Student: What surface does this nanobody cover on its target, a bacterial T9SS C-terminal target domain-containing protein?
The target sequence is MASVSPNPFNPTAMISYDLPEAADVKLTVYNVAGAEVAQLVNGRRDAGSHVVAFDGSHLASGVYLYKLQAGNLTFTEKMILLK
The starting nanobody is QVQLVESGGGLVQAGGSLRLSCAASGFPNPHVAMYWYRQAPGKEREWVAAIVPYQTLARYADSVKGRFTISRDNAKNTVYLQMNSLKPEDTAVYYCNVINGKHQRMDHTYWGQGTQVTVSA

Structure prediction before any mutation:
Amino acid sequence: MASVSPNPFNPTAMISYDLPEAADVKLTVYNVAGAEVAQLVNGRRDAGSHVVAFDGSHLASGVYLYKLQAGNLTFTEKMILLK
Amino acid sequence: QVQLVESGGGLVQAGGSLRLSCAASGFPNPHVAMYWYRQAPGKEREWVAAIVPYQTLARYADSVKGRFTISRDNAKNTVYLQMNSLKPEDTAVYYCNVINGKHQRMDHTYWGQGTQVTVSA
Repeated sequence: MASVSPNPFNPTAMISYDLPEAADVKLTVYNVAGAEVAQLVNGRRDAGSHVVAFDGSHLASGVYLYKLQAGNLTFTEKMILLK
Repeated sequence: QVQLVESGGGLVQAGGSLRLSCAASGFPNPHVAMYWYRQAPGKEREWVAAIVPYQTLARYADSVKGRFTISRDNAKNTVYLQMNSLKPEDTAVYYCNVINGKHQRMDHTYWGQGTQVTVSA
């Protein structure tokens, strides 16, 4: 399970995610055209709650997608940068 | 060289308060988000609080909301965790953490050595 706060954000959001067990985690942000604009997590993480900041200060206002991959689980959700 | 130095832990009675500090140095970008985690004996390390240095944006785990306050002194590049109304279940080693969440492909995670907090009944 993952969530973003605040949403809309300006220019920084916190992305929270929970891991039921330790996993290799990849957390990537895309624009609406599907281009990768950030890779926030790429590595092993312990079970439990985690938080990572996303800094959108150099990006245009608009809709962004974050994709969390943890083991075999994938979660994708949108967030709104409103400068 | 990146360094994180935690301090301020100790033994305190339930209902008491402690203030933890984390002094950060050696970062190429001194404006990264800073985090507190804790690990109780026999448990997984869990997130406690986070702060973004350019904004007063802070987030807390549900178990500490209303009791703990994270803050930052940008001039000293130091983050604080004010812990009030402490309970025995807050007993843990508290770690300061920085995750370099740039727009880059790589993240880098840095941890301090931790500071012990013990809350007696």

Tutor: Mostly β-strands. With each chain numbered sequentially, the binder's Tyr35 and Trp47 meet the target around Val51, CDR2 covers target Met14, and CDR3 hydrogen-bonds to target Gln39 and Asn42. All structures and outcomes here are computed, not measured.

Student: Taking that nanobody as the parent sequence, what's the predicted binding outcome of Q55R, L57S and D107V?

Tutor: A reduction. Gln55 only grazes the target, but Leu57 rests against target Pro6 and Met14, and Asp107 hydrogen-bonds to the backbone of target Asn42. Serine offers less nonpolar surface, and valine's side chain cannot hydrogen-bond. The variant has no reliable placement, so explanations are inferences, and the mutations can't be judged separately.

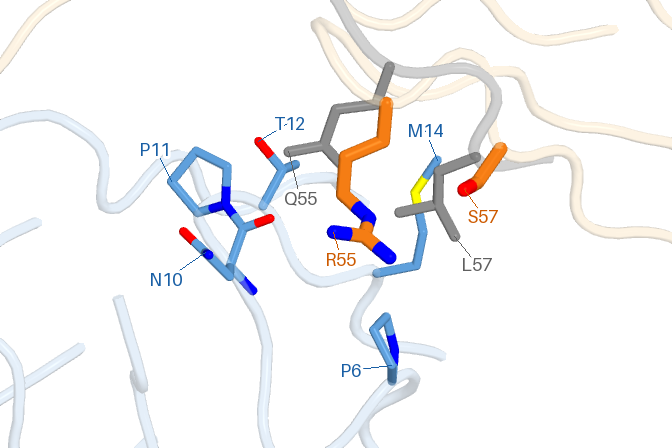
Q55R and L57S overlaid on the parent's pose near target Pro6, Thr12 and Met14, with old side chains gray, new ones orange and target residues blue. Only one of the repeated predictions is pictured each time, with dashes for its possible hydrogen bonds; only those that persist from model to model count as bonds in the text.

Student: How does predicted affinity change with A50G, V52I, L57Q and K102Q?

Tutor: It falls. The parent's Ala50, Val52 and Leu57 all touch target Met14, while Lys102 is peripheral. Reshaping that nonpolar cluster may spoil the fit, though the new contacts are uncertain.

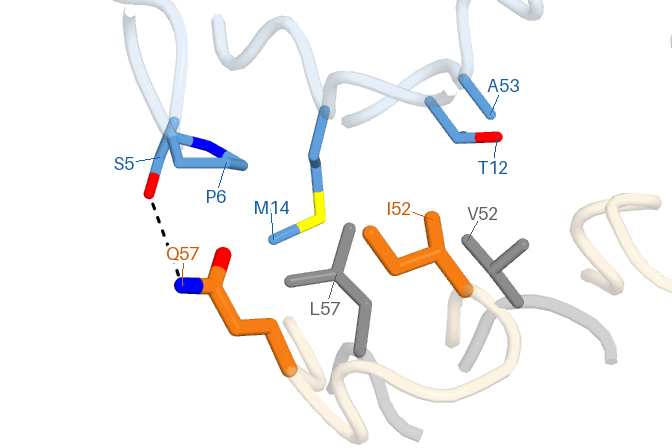
V52I and L57Q near target Pro6, Thr12 and Met14.

Student: Would a variant with Y35P, R105D and D107L bind better or worse than the parent sequence?

Tutor: Worse, by prediction, with no dependable pose. Tyr35 lies against target Val51 and Val52 and hydrogen-bonds to the backbone of target Ala53. Proline lacks that reach and can distort a strand. R105D also puts an acid near target Glu36.

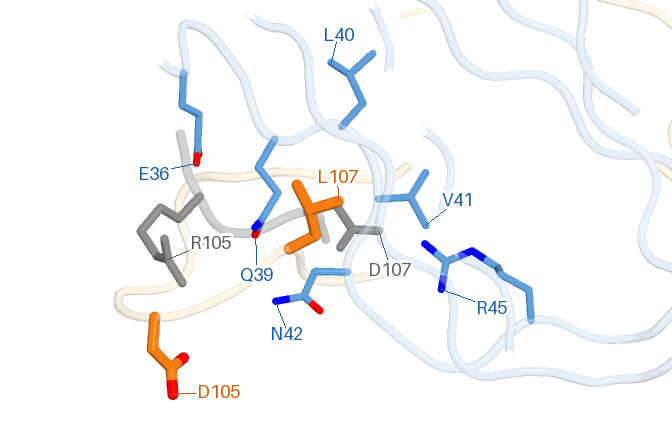
D107L and R105D overlaid on the parent's pose near target Glu36, Gln39 and Asn42.

Student: In the model, do G101R, K102G, R105L and D107G tighten or loosen the complex?

Tutor: They loosen it, leaving its geometry unclear. Of these positions, only Asp107 makes a firm contact in the parent. Arginine might crowd target Leu40 and Ala53, and the new glycines might make CDR3 floppier.

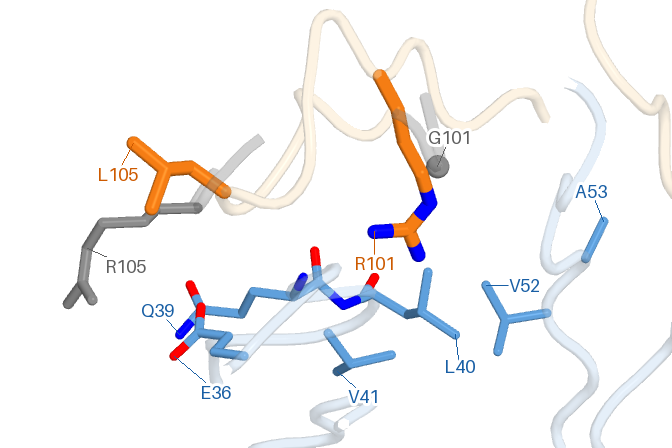
G101R and R105L overlaid on the parent's pose near target Glu36, Leu40 and Ala53.

Student: Do Q55R, L57S, Q104P and D107V compromise predicted binding?

Tutor: Yes. This is the first round's set plus Q104P, and again no convincing pose emerges. Gln104 pairs backbone to backbone with target Gln39. Proline keeps a carbonyl but has no amide hydrogen, and since the other mutations already lose without it, its effect is unknown.

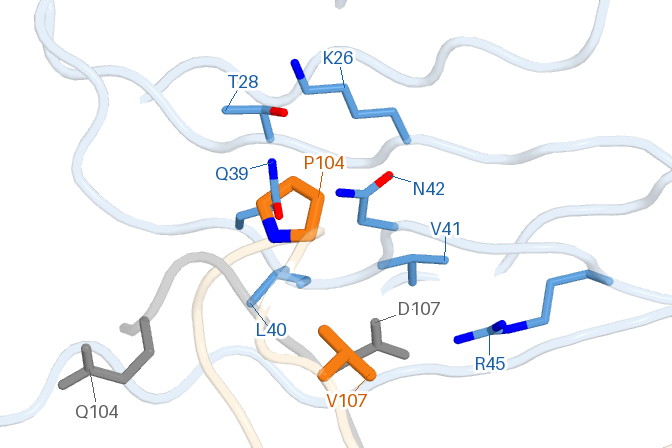
Q104P and D107V overlaid on the parent's pose near target Gln39 and Asn42.

Student: What's the predicted outcome of Y35F, I99V and D107N?

Tutor: A reduction, with uncertain placement, although each change is conservative. Phenylalanine lacks the hydroxyl that presumably bonds to target Ala53. Ile99, which only skims target Val52, also shrinks, and Asp107 loses its charge, so the hydroxyl is just one suspect.

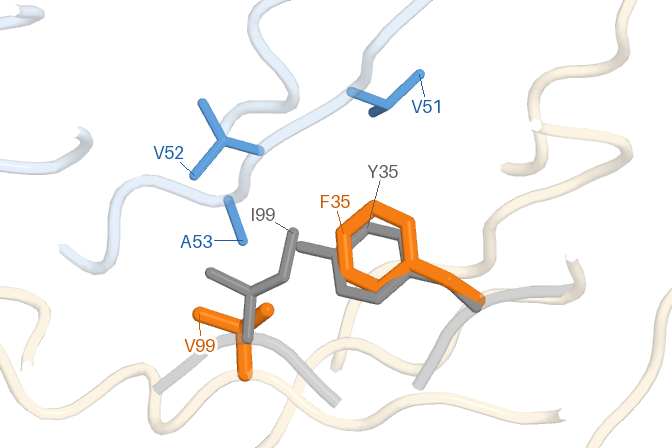
Y35F and I99V near target Val51, Val52 and Ala53.

Student: What happens to predicted affinity with A50K, L57F and R105Q?

Tutor: It falls, and the binder finds no trustworthy position. Little Ala50 sits against target Met14, where a long, charged lysine may not fit. Phenylalanine adds bulk over the same patch, while Arg105 has little contact to lose.

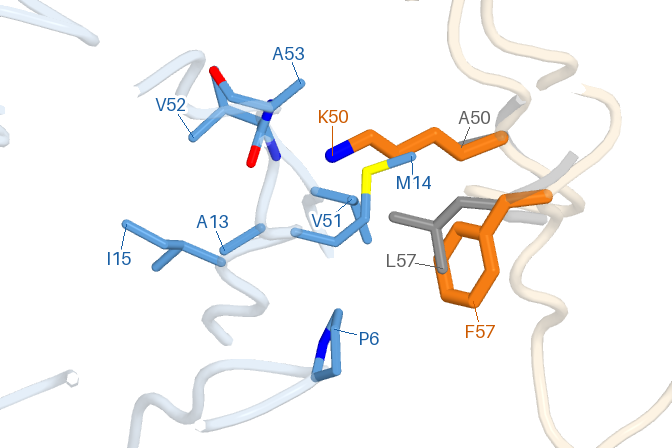
L57F and A50K overlaid on the parent's pose near target Pro6 and Met14.

Student: Would Y35W, A50R, R59P and H103P give better or worse binding?

Tutor: Worse in the model, without a clear pose. Arg59 hydrogen-bonds to target Ser5 and leans on target Met14, which proline is unlikely to reproduce. Positions 35 and 50 both grow, risking crowding; His103 makes only glancing contact.

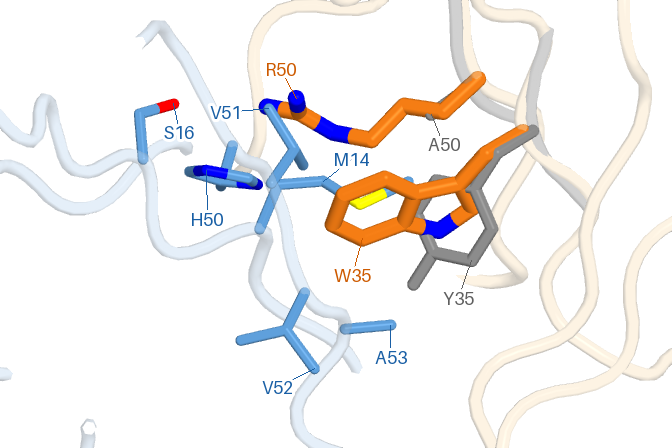
Y35W and A50R overlaid on the parent's pose near target Met14, Val51 and Val52.

Student: Do Y35L, I99F, M106R and D107W tighten or loosen the modelled complex?

Tutor: They loosen it. Leucine cannot supply tyrosine's side-chain hydrogen bond, and large rings replace Ile99 and Asp107, beside target Val52 and Asn42 respectively. Met106 hardly engages the target. With the pose unresolved, crowding is only a guess.

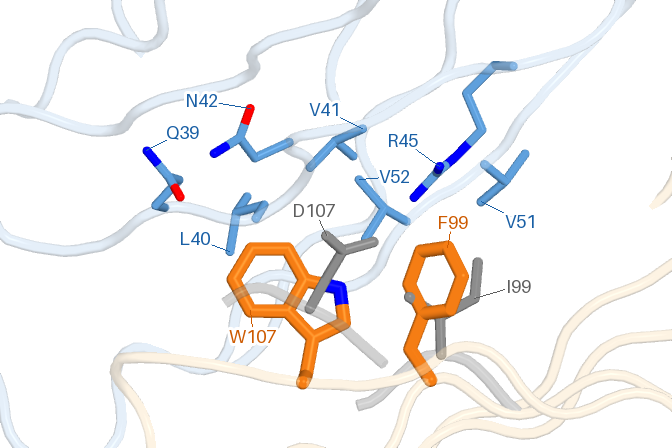
D107W and I99F overlaid on the parent's pose near target Asn42 and Val52.

Student: Is predicted binding compromised by Y35Q, L57P, R59S and D107E?

Tutor: Yes, and the placement is doubtful. All these positions contact the target in the parent. Glutamate keeps the charge at 107 but reaches farther, Tyr35's ring disappears, and the shorter residues at 57 and 59 probably cover target Met14 less well.

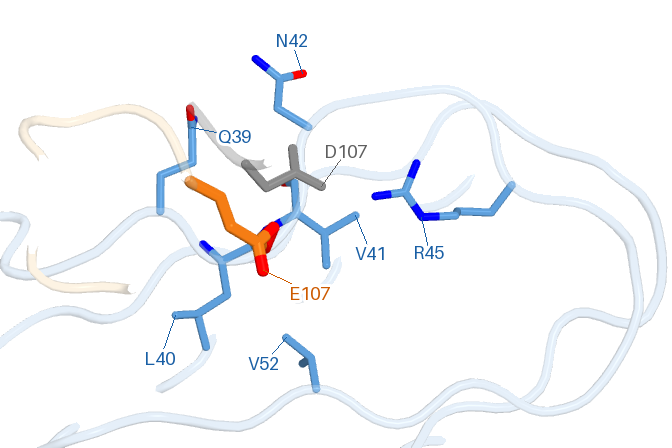
D107E near target Gln39, Asn42 and Arg45.

Student: What outcome is predicted for Y35E, R59E and K102R?

Tutor: A reduction, with no firm pose. K102R is a mild change at the margin. Likelier causes are an acid facing target Val51 and Val52, and the loss of Arg59's hydrogen-bond donors near target Ser5.

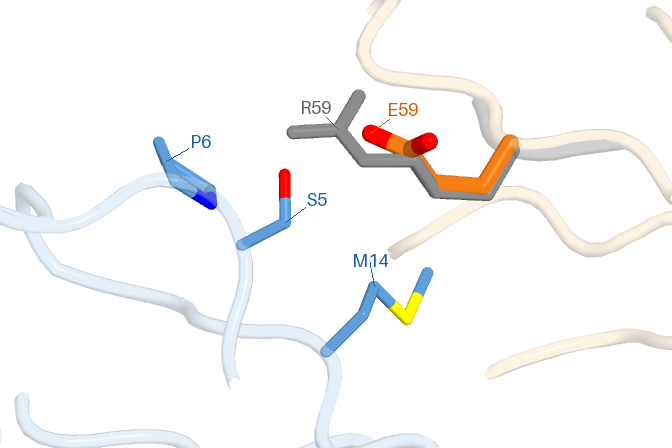
R59E overlaid on the parent's pose near target Ser5, Pro6 and Met14.

Student: How does predicted affinity respond to Y35W, A50W and K102Y?

Tutor: It falls. Tryptophan is largely nonpolar, like target Met14 and Val51, but may be too bulky where Ala50 and Tyr35 sit. The model can't place this variant reliably, so what Tyr102 does is unclear too.

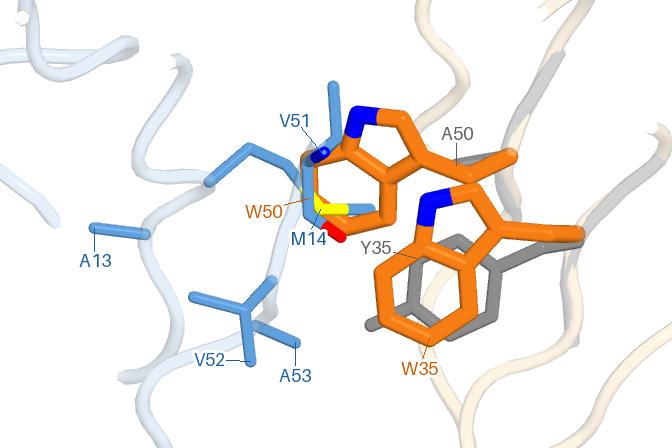
Y35W and A50W overlaid on the parent's pose near target Met14, Val51 and Val52.

Student: Would V52L, Y54K, D107V and T109D bind better or worse than the parent sequence?

Tutor: Far better, by prediction, and this becomes the parent sequence. Where Thr109 has no consistent contact, Asp109 forms a salt bridge with target Arg45. Val107 trades the bond to target Asn42 for a backbone hydrogen bond and side-chain contact with target Gln39. Leu52 keeps target Thr12 and Met14 and adds Ala53. Position 54 stays out of steady contact.

The pose also shifts. Framework Tyr37 gains hydrogen bonds to target Arg45 and His50, the binder's own Arg45 bonds through its backbone to target Asp46, and Leu57 leaves target Pro6.

Student: But D107V also appears in losing rounds.

Tutor: Yes, so its value may depend on its companions. Perhaps the salt bridge favors a pose that suits valine, but no variant isolates either mutation.

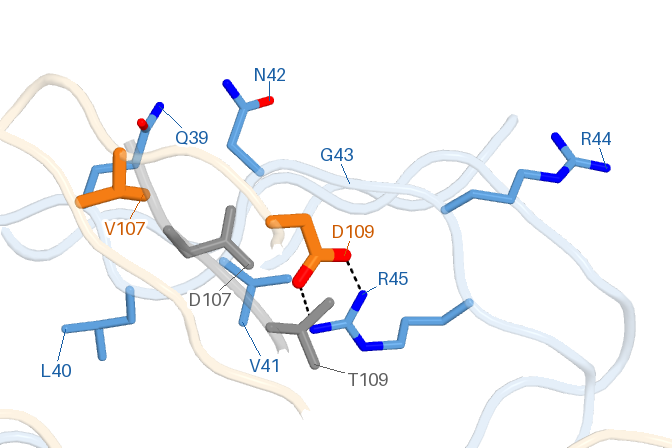
D107V and T109D near target Gln39, Asn42 and Arg45.

Student: From this parent, do Y35R, R59H and R105H tighten or loosen the modelled complex?

Tutor: They loosen it greatly, and the pose becomes unreliable. In the parent, Tyr35 still holds target Val52 and Ala53, and Arg59 bonds to the backbone of target Ser5 while touching Met14. Arginine at 35 brings charge to a nonpolar spot, and histidine at 59 may fall short. Arg105 only brushes target Glu36.

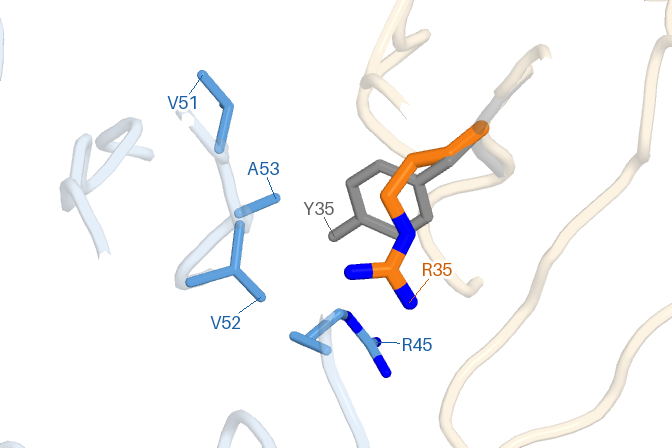
Y35R overlaid on the parent's pose near target Val52 and Ala53.

Student: Do Y35R, A50V, N97D and V107T compromise predicted binding?

Tutor: Yes, severely, with no credible pose. Ala50 and Asn97 touch the target only lightly in this parent, and threonine makes Val107's contact with target Gln39 more polar. Y35R is common to both large drops, which casts suspicion on it without proving it responsible.

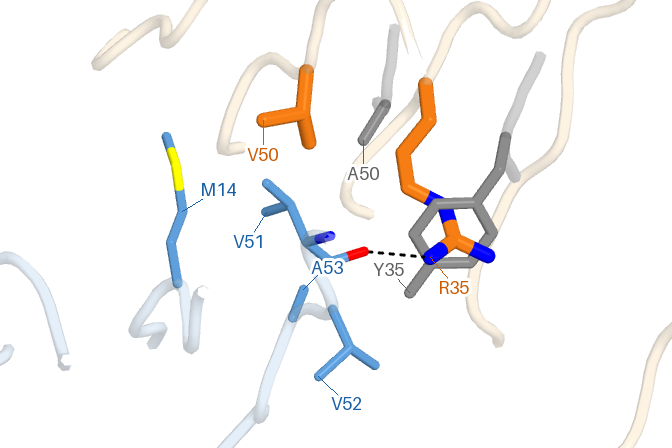
Y35R and A50V near target Met14, Val52 and Ala53.

Student: What's the predicted outcome of L57E, Q104P and R105L?

Tutor: An improvement, and all are carried forward. Where Arg105 just grazes target Glu36, Leu105 nestles against Glu36, Val37 and Ala38, plausibly burying more nonpolar surface. Pro104 keeps the backbone bond to target Gln39, presumably through its carbonyl, and may stiffen the loop. Position 57 has no steady contact before or after. Q104P and R105L each appear in an earlier losing set, so context seems to matter, and neither earns sole credit.

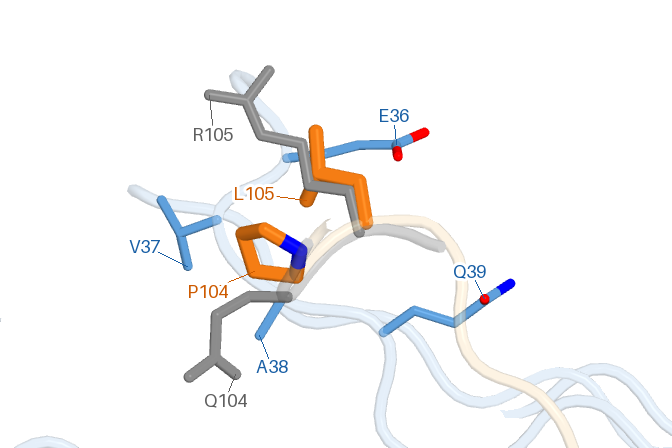
R105L and Q104P near target Glu36, Val37, Ala38 and Gln39.

Student: Which design is best overall?

Tutor: This one, combining V52L, Y54K, L57E, Q104P, R105L, D107V and T109D. It has a confidently modelled interface and is predicted to bind far better than the start.
Its sequence is QVQLVESGGGLVQAGGSLRLSCAASGFPNPHVAMYWYRQAPGKEREWVAAILPKQTEARYADSVKGRFTISRDNAKNTVYLQMNSLKPEDTAVYYCNVINGKHPLMVHDYWGQGTQVTVSA

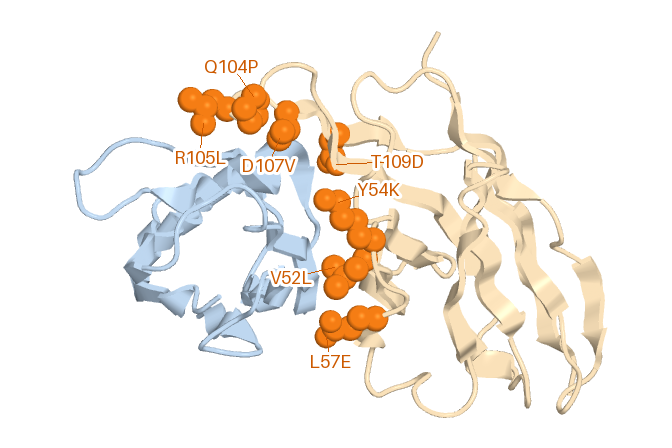
The whole final complex, with the target pale blue, the binder pale orange and side chains that differ from the start as orange spheres.

Student: So what does this target want from a binder?

Tutor: The predictions favor a CDR3 that follows the target from Glu36 to Gln39, with backbone hydrogen bonds from Pro104 and Val107 and aliphatic side chains at 105 and 107. They favor an acid at binder position 109 and tyrosine at 37, both engaging target Arg45. On the neighboring strands, they favor Tyr35 against target Val52 and Ala53, Trp47 against Val51, Leu52 over Thr12 and Met14, and Arg59 reaching Ser5.

They argue against replacing Tyr35 or Arg59, or putting bulk or charge at binder position 50: every such variant fares worse, though always alongside other mutations. Binder Glu44 remains close to the like-charged target Asp46, and whether removing that charge would help is untested.